The target is a bacterial GrpB family protein: MTARRIIEVVPADPQWPQAFQAEAARIAEVLSGNLIRAHHIGSTAVPHLAAKPVIDILLEVTDVAALDAQDHAMEQLGYTPRGELGIPGRRFYLRGLIRRTHHIHAFAAGSQDVRRHLAFRDYLIAHSDVAKQYAGLKQQCAQACDNDNEKYCAGKHAFVVEHQDKALAWYEGLGDESA

The starting design is a 73-residue minibinder with three helices: QNEYFIKFFRRFAREYFGGNPPFEEMLEELAEQFKEDIKLIEEEEGEETEEDIEEEFEWFMDEFWDVLAAYAQ

Here is the predicted structure of the unmutated complex.
Amino acid sequence: MTARRIIEVVPADPQWPQAFQAEAARIAEVLSGNLIRAHHIGSTAVPHLAAKPVIDILLEVTDVAALDAQDHAMEQLGYTPRGELGIPGRRFYLRGLIRRTHHIHAFAAGSQDVRRHLAFRDYLIAHSDVAKQYAGLKQQCAQACDNDNEKYCAGKHAFVVEHQDKALAWYEGLGDESA
Amino acid sequence: QNEYFIKFFRRFAREYFGGNPPFEEMLEELAEQFKEDIKLIEEEEGEETEEDIEEEFEWFMDEFWDVLAAYAQ
């Protein structure tokens, strides 16, 4: 078997929402009463956006610390728990170390981390030109093999800060302007 | 070998926060995970390639950006 381990960007697949739903159902059975809601996030949640076919899942849970006692059950589904992995109050899981298929980000229900992910997702859905710019910047930063990585990463950083702020303001304004 | 990228991102984070970032321990945790993931890939595939390192670096970059976004709030 010489199949590539590398997961490449592919055209948007209309089956990605169904892949999310199927996996969310498996997770819900395991987490039971601790799981409030699962959300499809990340690039595969943005229609028509080319992306690596890795399904990002955001979980709203009642008790983040209680997830640690559920690690064995998550491992039975094929996930590797990674703890907070740099974001206090998160539990991160990956599936497919060698050929990545899913990422899970679990946060307390109603937390600001939930809001920022949903706002960013919905903003990219509503602004496809921004979504394409973001995907392009991610690619450029990851491809920086020439010693000029700081320029690409600074450009991506400025983009993320600008558009995260815009996404949150836009998201909050939906309640005001729609009224 | 992969320490170049980690030193780069640590320097970038410090510049973003105007000094010592409030998540230095977290940056070290991310760096250690990157090294461990490369090692695990080598054990599974027998040898790592530049493409394998580049793929793992892209996942590390995604996590680094999520961390920065979380701290920008």

The binder's first helix lies against a target helix around Glu150 and Cys153. Its second meets the target's loops at Leu85, Gly86, Leu97 and Ile98, and its third reaches the positively charged target residues Lys52, Arg90 and Arg116. All structures and binding changes here are computed, and none has been checked by experiment.

Step 1. What happens on mutating the binder's methionine 26 to tyrosine? The methionine, in helix 2, rests against the target's Gly86.

Prediction: The variant comes out behind, and no reliable bound arrangement emerges. A rigid ring may fit this loop less easily than a flexible chain. The start remains the working design.

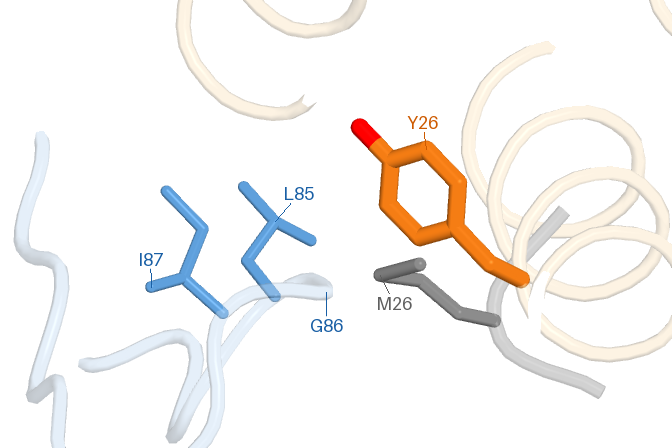
Methionine 26 to tyrosine, overlaid on the earlier pose, with the old side chain gray, the new one orange and target residues Leu85, Gly86 and Ile87 blue. These views use one predicted model apiece and draw its polar contacts as dashes; the description keeps to bonds found in a majority of the models.

Step 2. How about aspartate 52 to tyrosine, in helix 3? The aspartate only grazes the target's Arg5.

Prediction: A gain, which enters the working design. The tyrosine lies against the target's Ile6 and Ile98 and hydrogen-bonds to Arg99, while binder Glu58 picks up a salt bridge with target Arg5. The ring probably covers greasy surface that a short, charged side chain cannot.

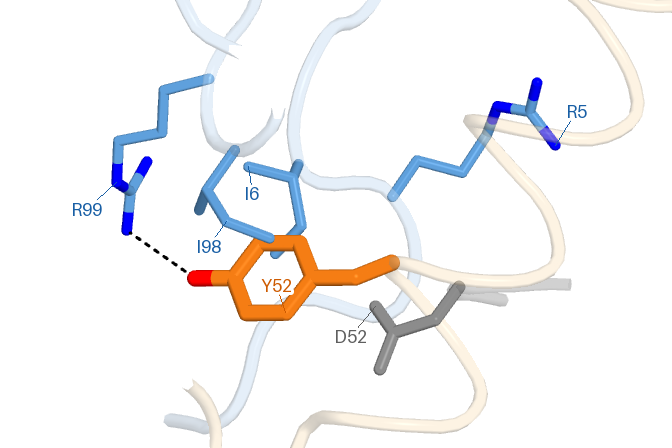
Aspartate 52 to tyrosine, with the target's Arg5, Ile6, Ile98 and Arg99.

Step 3. What comes of combining methionine 26 to arginine, glutamate 45 to alanine and alanine 72 to arginine? In helix 2, Met26 touches the target's Gly86 and Glu45 its Ile98. Ala72, in helix 3, just reaches target Val161 and Gln164.

Prediction: The trio comes out far ahead and is carried forward. Arg26 contacts target Pro88 as well as Gly86, and Ala45 all but lets go of Ile98. Arg72 leans on target Val161 and forms a salt bridge with Asp165. The arginines' reach plausibly helps, but no single mutation can take the credit.

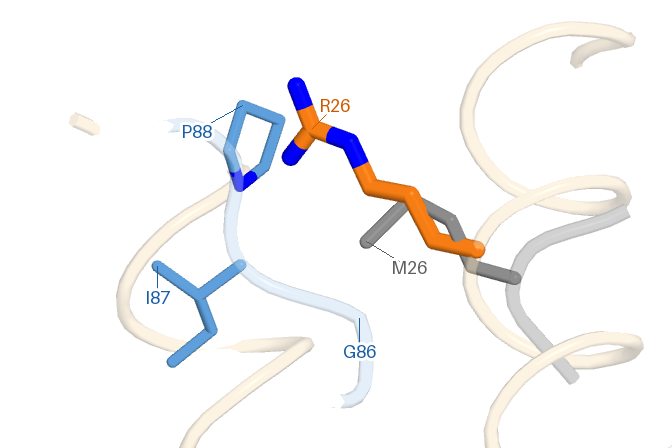
Methionine 26 to arginine, beside the target's Gly86, Ile87 and Pro88.

Step 4. What does isoleucine 41 to tryptophan do? This helix 2 residue sits against the target's Leu97 and Ile98.

Prediction: A large loss, so isoleucine stays. Tryptophan touches the same pair, but binder Asp37 parts from target Leu97, and binder Gln73 loses a hydrogen bond to target Gln112. The bulky ring may shift how the whole binder sits.

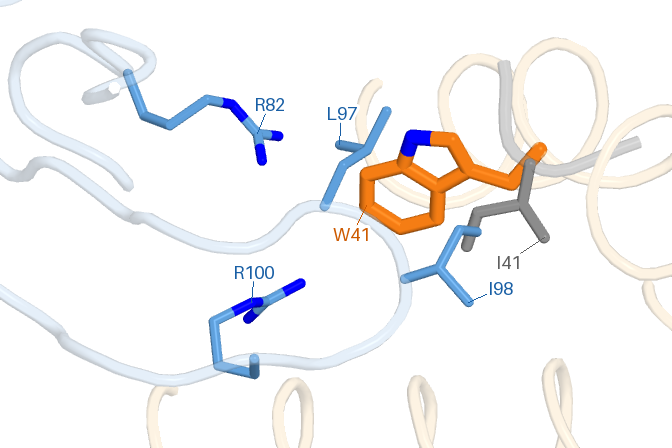
Isoleucine 41 to tryptophan, among the target's Arg82, Leu97, Ile98 and Arg100.

Step 5. And glutamate 15 to arginine, in helix 1? The glutamate has no lasting contact with the target.

Prediction: Essentially no change, and the mutation is set aside. The arginine only brushes target Glu150, perhaps too loosely for their opposite charges to matter.

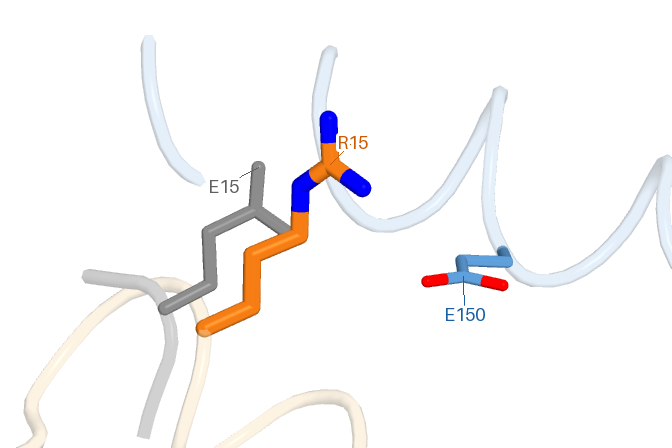
Glutamate 15 to arginine, near the target's Glu150.

Step 6. How does tryptophan 65 to aspartate fare? The ring, in helix 3, lies against the target's Lys156 and His157.

Prediction: This is a better predicted binder and becomes the working design. Asp65 forms a salt bridge with target Lys156, hydrogen-bonds to His157 and touches Val160. Among other shifts, binder Glu55 pairs with target Lys52, and binder Phe64 meets His157 as binder Tyr16 leaves it. This patch seems to prefer a complementary charge to a broad ring.

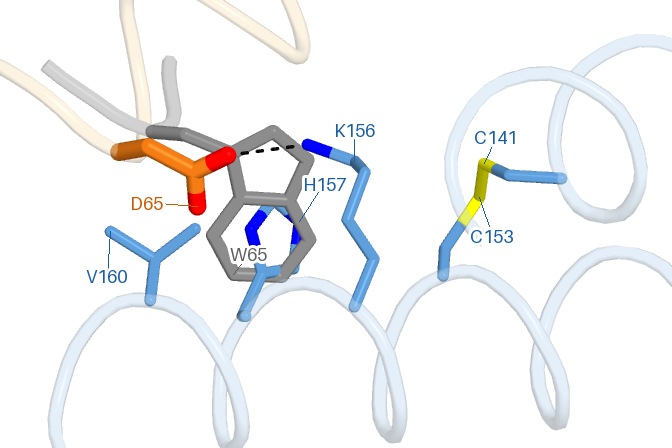
Tryptophan 65 to aspartate, with target residues including Lys156, His157 and Val160.

Step 7. What follows from methionine 61 to leucine? The methionine, in helix 3, contacts the target's Cys153.

Prediction: Leucine comes out behind and is dropped. It gains a backbone hydrogen bond to target Lys156 but gives up Cys153, and contacts with the target's N-terminal stretch reshuffle. Methionine's longer, unbranched chain may suit the space better.

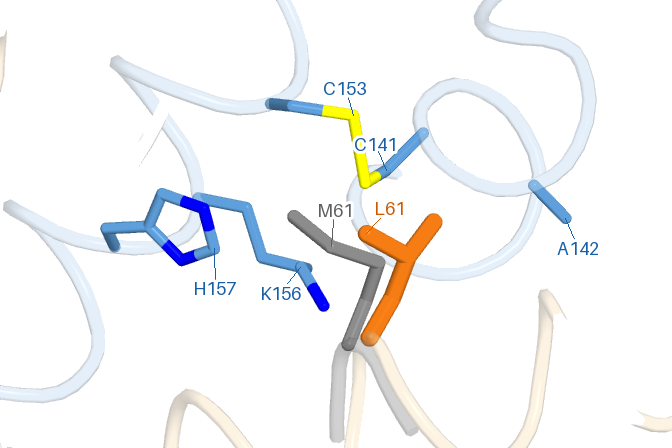
Methionine 61 to leucine, near the target's Cys153, Lys156 and His157.

Step 8. What about glutamate 56 to alanine? This helix 3 glutamate makes a salt bridge with the target's Arg100.

Prediction: The mutation is predicted to destabilize the complex and is not kept. Alanine finds no stable partner, so the missing charge pair is the likely cause.

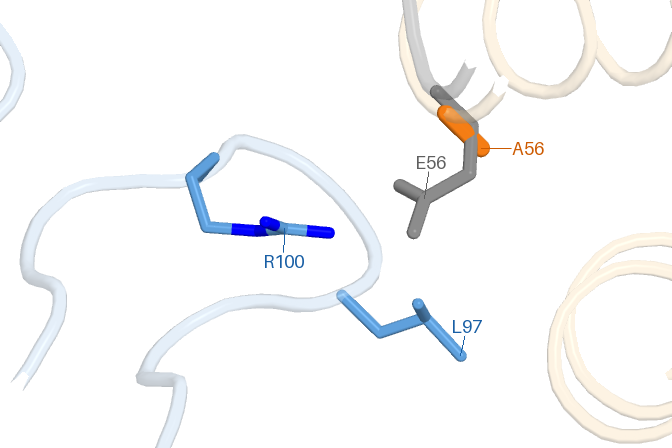
Glutamate 56 to alanine, with the target's Leu97 and Arg100.

Step 9. What is the effect of leucine 68 to alanine? The leucine, in helix 3, rests on the target's Val161.

Prediction: About level, and leucine stays. Alanine scarcely reaches target His157, where binder Phe17 replaces Phe12. The contact between position 68 and Val161 appears dispensable.

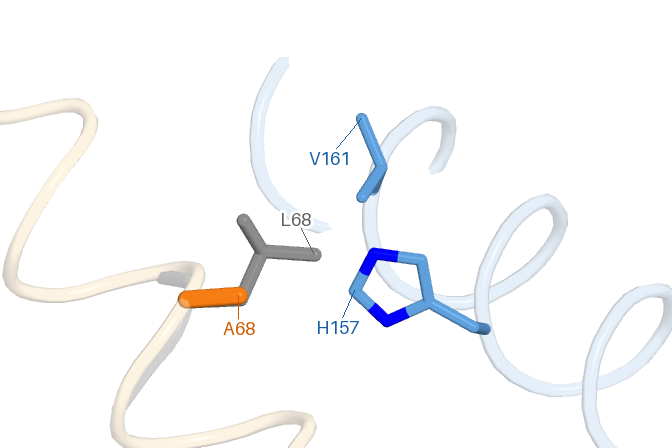
Leucine 68 to alanine, beside the target's His157 and Val161.

Step 10. And leucine 68 to tyrosine, starting from that same contact with target Val161?

Prediction: No clear difference, so the working design holds. Tyrosine touches both His157 and Val161 on the target, but other contacts slip, including binder Arg72's with Val161. The position seems tolerant of size.

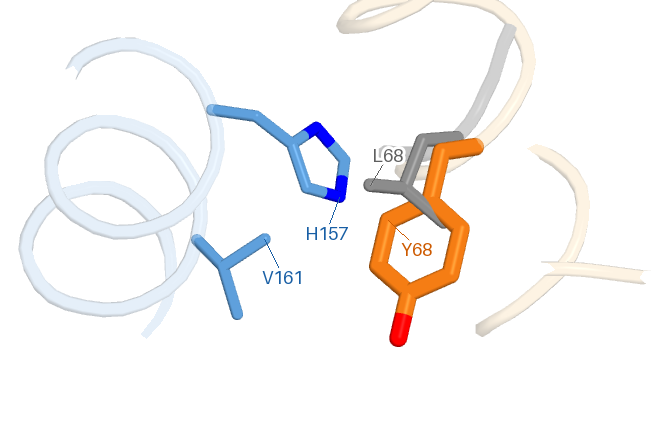
Leucine 68 to tyrosine, beside the target's His157 and Val161.

Step 11. What do tyrosine 4 to glutamate, glutamate 15 to leucine and glutamate 56 to threonine do together? In helix 1, Tyr4 skims the target's Asp146 and Asn149, and Glu15 now sits near the like charge of target Glu150. Glu56 pairs with target Arg100.

Prediction: A poorer predicted binder, which is discarded. None of the new residues holds a contact, and binder Glu55 loses its bridge to target Lys52. Losing the Arg100 pair fits step 8, though the other mutations may contribute.

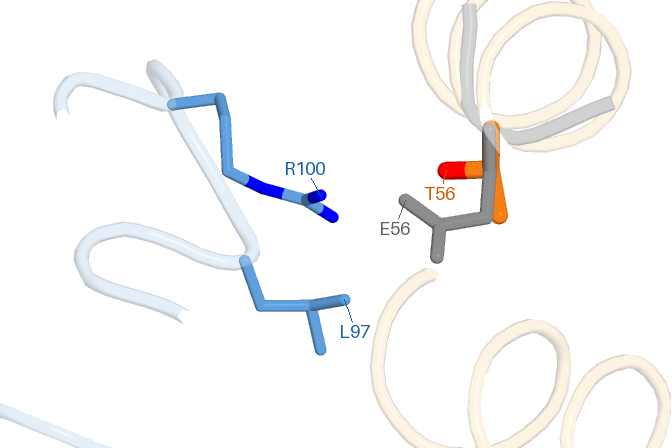
Glutamate 56 to threonine, with the target's Leu97 and Arg100.

Step 12. How about tyrosine 52 to phenylalanine, alanine 69 to leucine and alanine 70 to serine, all in helix 3? Tyr52 contacts the target's Ile6, Ile98 and Arg99, Ala69 its Arg116 and Gln164, and Ala70 its Ile87.

Prediction: Roughly a tie, and none is adopted. Phe52 retains only target Ile98, Leu69 meets target Val160, Val161 and Gln164, and Ser70 adds a hydrogen bond to target Asp113. Gains and losses may cancel.

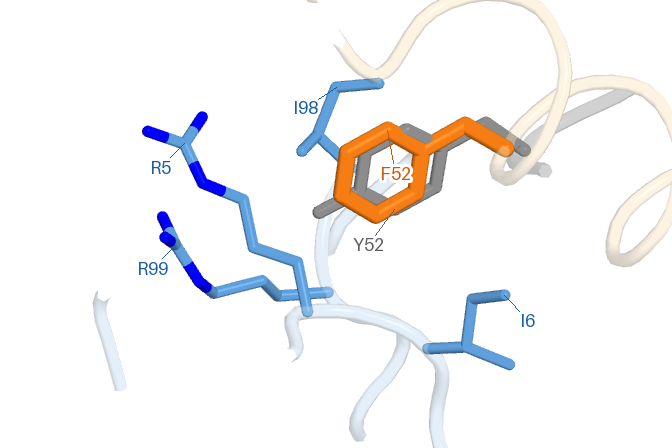
Tyrosine 52 to phenylalanine, with the target's Arg5, Ile6, Ile98 and Arg99.

Step 13. What results from arginine 26 to lysine, glutamate 55 to lysine and phenylalanine 60 to arginine? Arg26 lies on the target's Gly86 and Pro88. In helix 3, Glu55 touches target Arg5 and Ile7, hydrogen-bonds to the Ile6 backbone and pairs with Lys52, while Phe60 grazes target Leu85.

Prediction: The variant falls far behind and is abandoned. It cannot be placed on the target with confidence, so its contacts are unknown. Repulsion between the added positive charges and this basic surface is plausible, but the mutations cannot be judged separately.

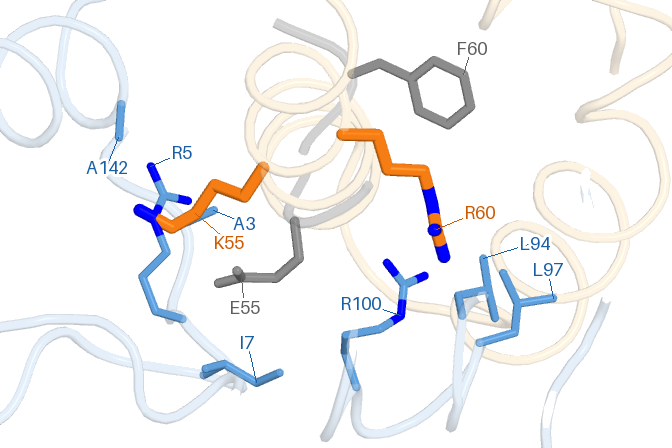
Glutamate 55 to lysine and phenylalanine 60 to arginine, overlaid on the earlier pose with target residues including Arg5, Ile7 and Arg100.

Step 14. What does tyrosine 16 to asparagine bring? The tyrosine, in helix 1, touches the target's Ala154.

Prediction: Little changes, and tyrosine is retained. Asparagine makes no lasting contact, suggesting that this ring adds little. Binder Glu55 also loses its bonds to target Ile6 and Lys52, without evident cost.

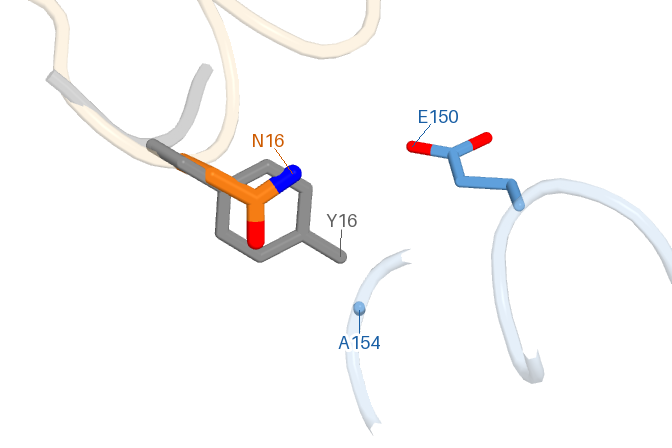
Tyrosine 16 to asparagine, near the target's Glu150 and Ala154.

Step 15. How do arginine 26 to valine, glutamate 51 to isoleucine and glutamate 54 to glutamine fare? Arg26 contacts the target's Gly86 and Pro88. In helix 3, Glu51 meets target Arg4 and Ile6, and Glu54 meets target Ala3.

Prediction: A loss, leaving the working design as it is. Val26 reaches only Gly86, Ile51 keeps both partners, and Gln54 trades Ala3 for a faint touch on target Ala142. Shorter reach at position 26 or less negative charge near the target's arginines could be responsible.

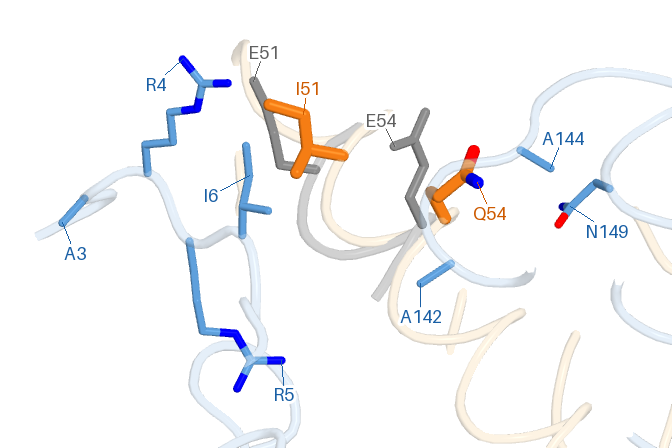
Glutamate 51 to isoleucine and glutamate 54 to glutamine, with target residues including Ala3, Arg4, Ile6 and Ala142.

The best design carries the mutations of steps 2, 3 and 6 and is a far better predicted binder than the start: QNEYFIKFFRRFAREYFGGNPPFEERLEELAEQFKEDIKLIEEEAGEETEEYIEEEFEWFMDEFDDVLAAYRQ

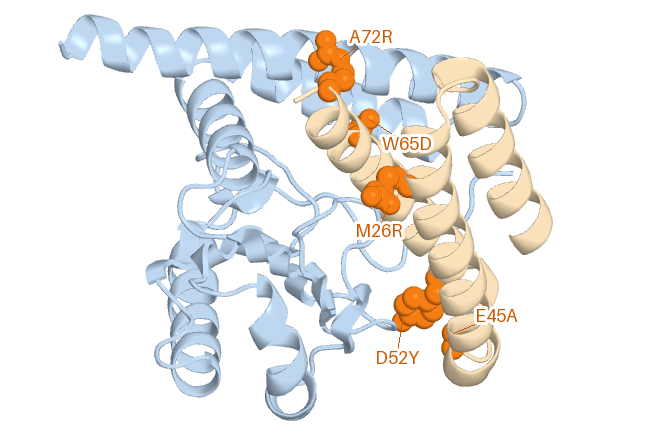
The final complex, with the target pale blue, the binder pale orange and the mutated side chains as orange spheres.

So what does this target want? The predictions favor an acidic third helix facing its basic residues, most clearly Glu56 at target Arg100 and Asp65 at target Lys156. They also favor an aromatic ring at position 52, against target Ile98, and, as a group, arginines at 26 and 72 with alanine at 45. The binder's Phe8, Phe12, Trp59, Glu63 and Asp66 supply further packing and salt bridges in the model, though no step tests them.

The predictions argue against a bulky ring at 26 or 41, leucine in place of Met61, removing the charge at 56, and probably adding positive charge around 55 and 60. Binder positions 15, 16 and 68 look tolerant, accepting the single mutations tried with no clear predicted gain or loss.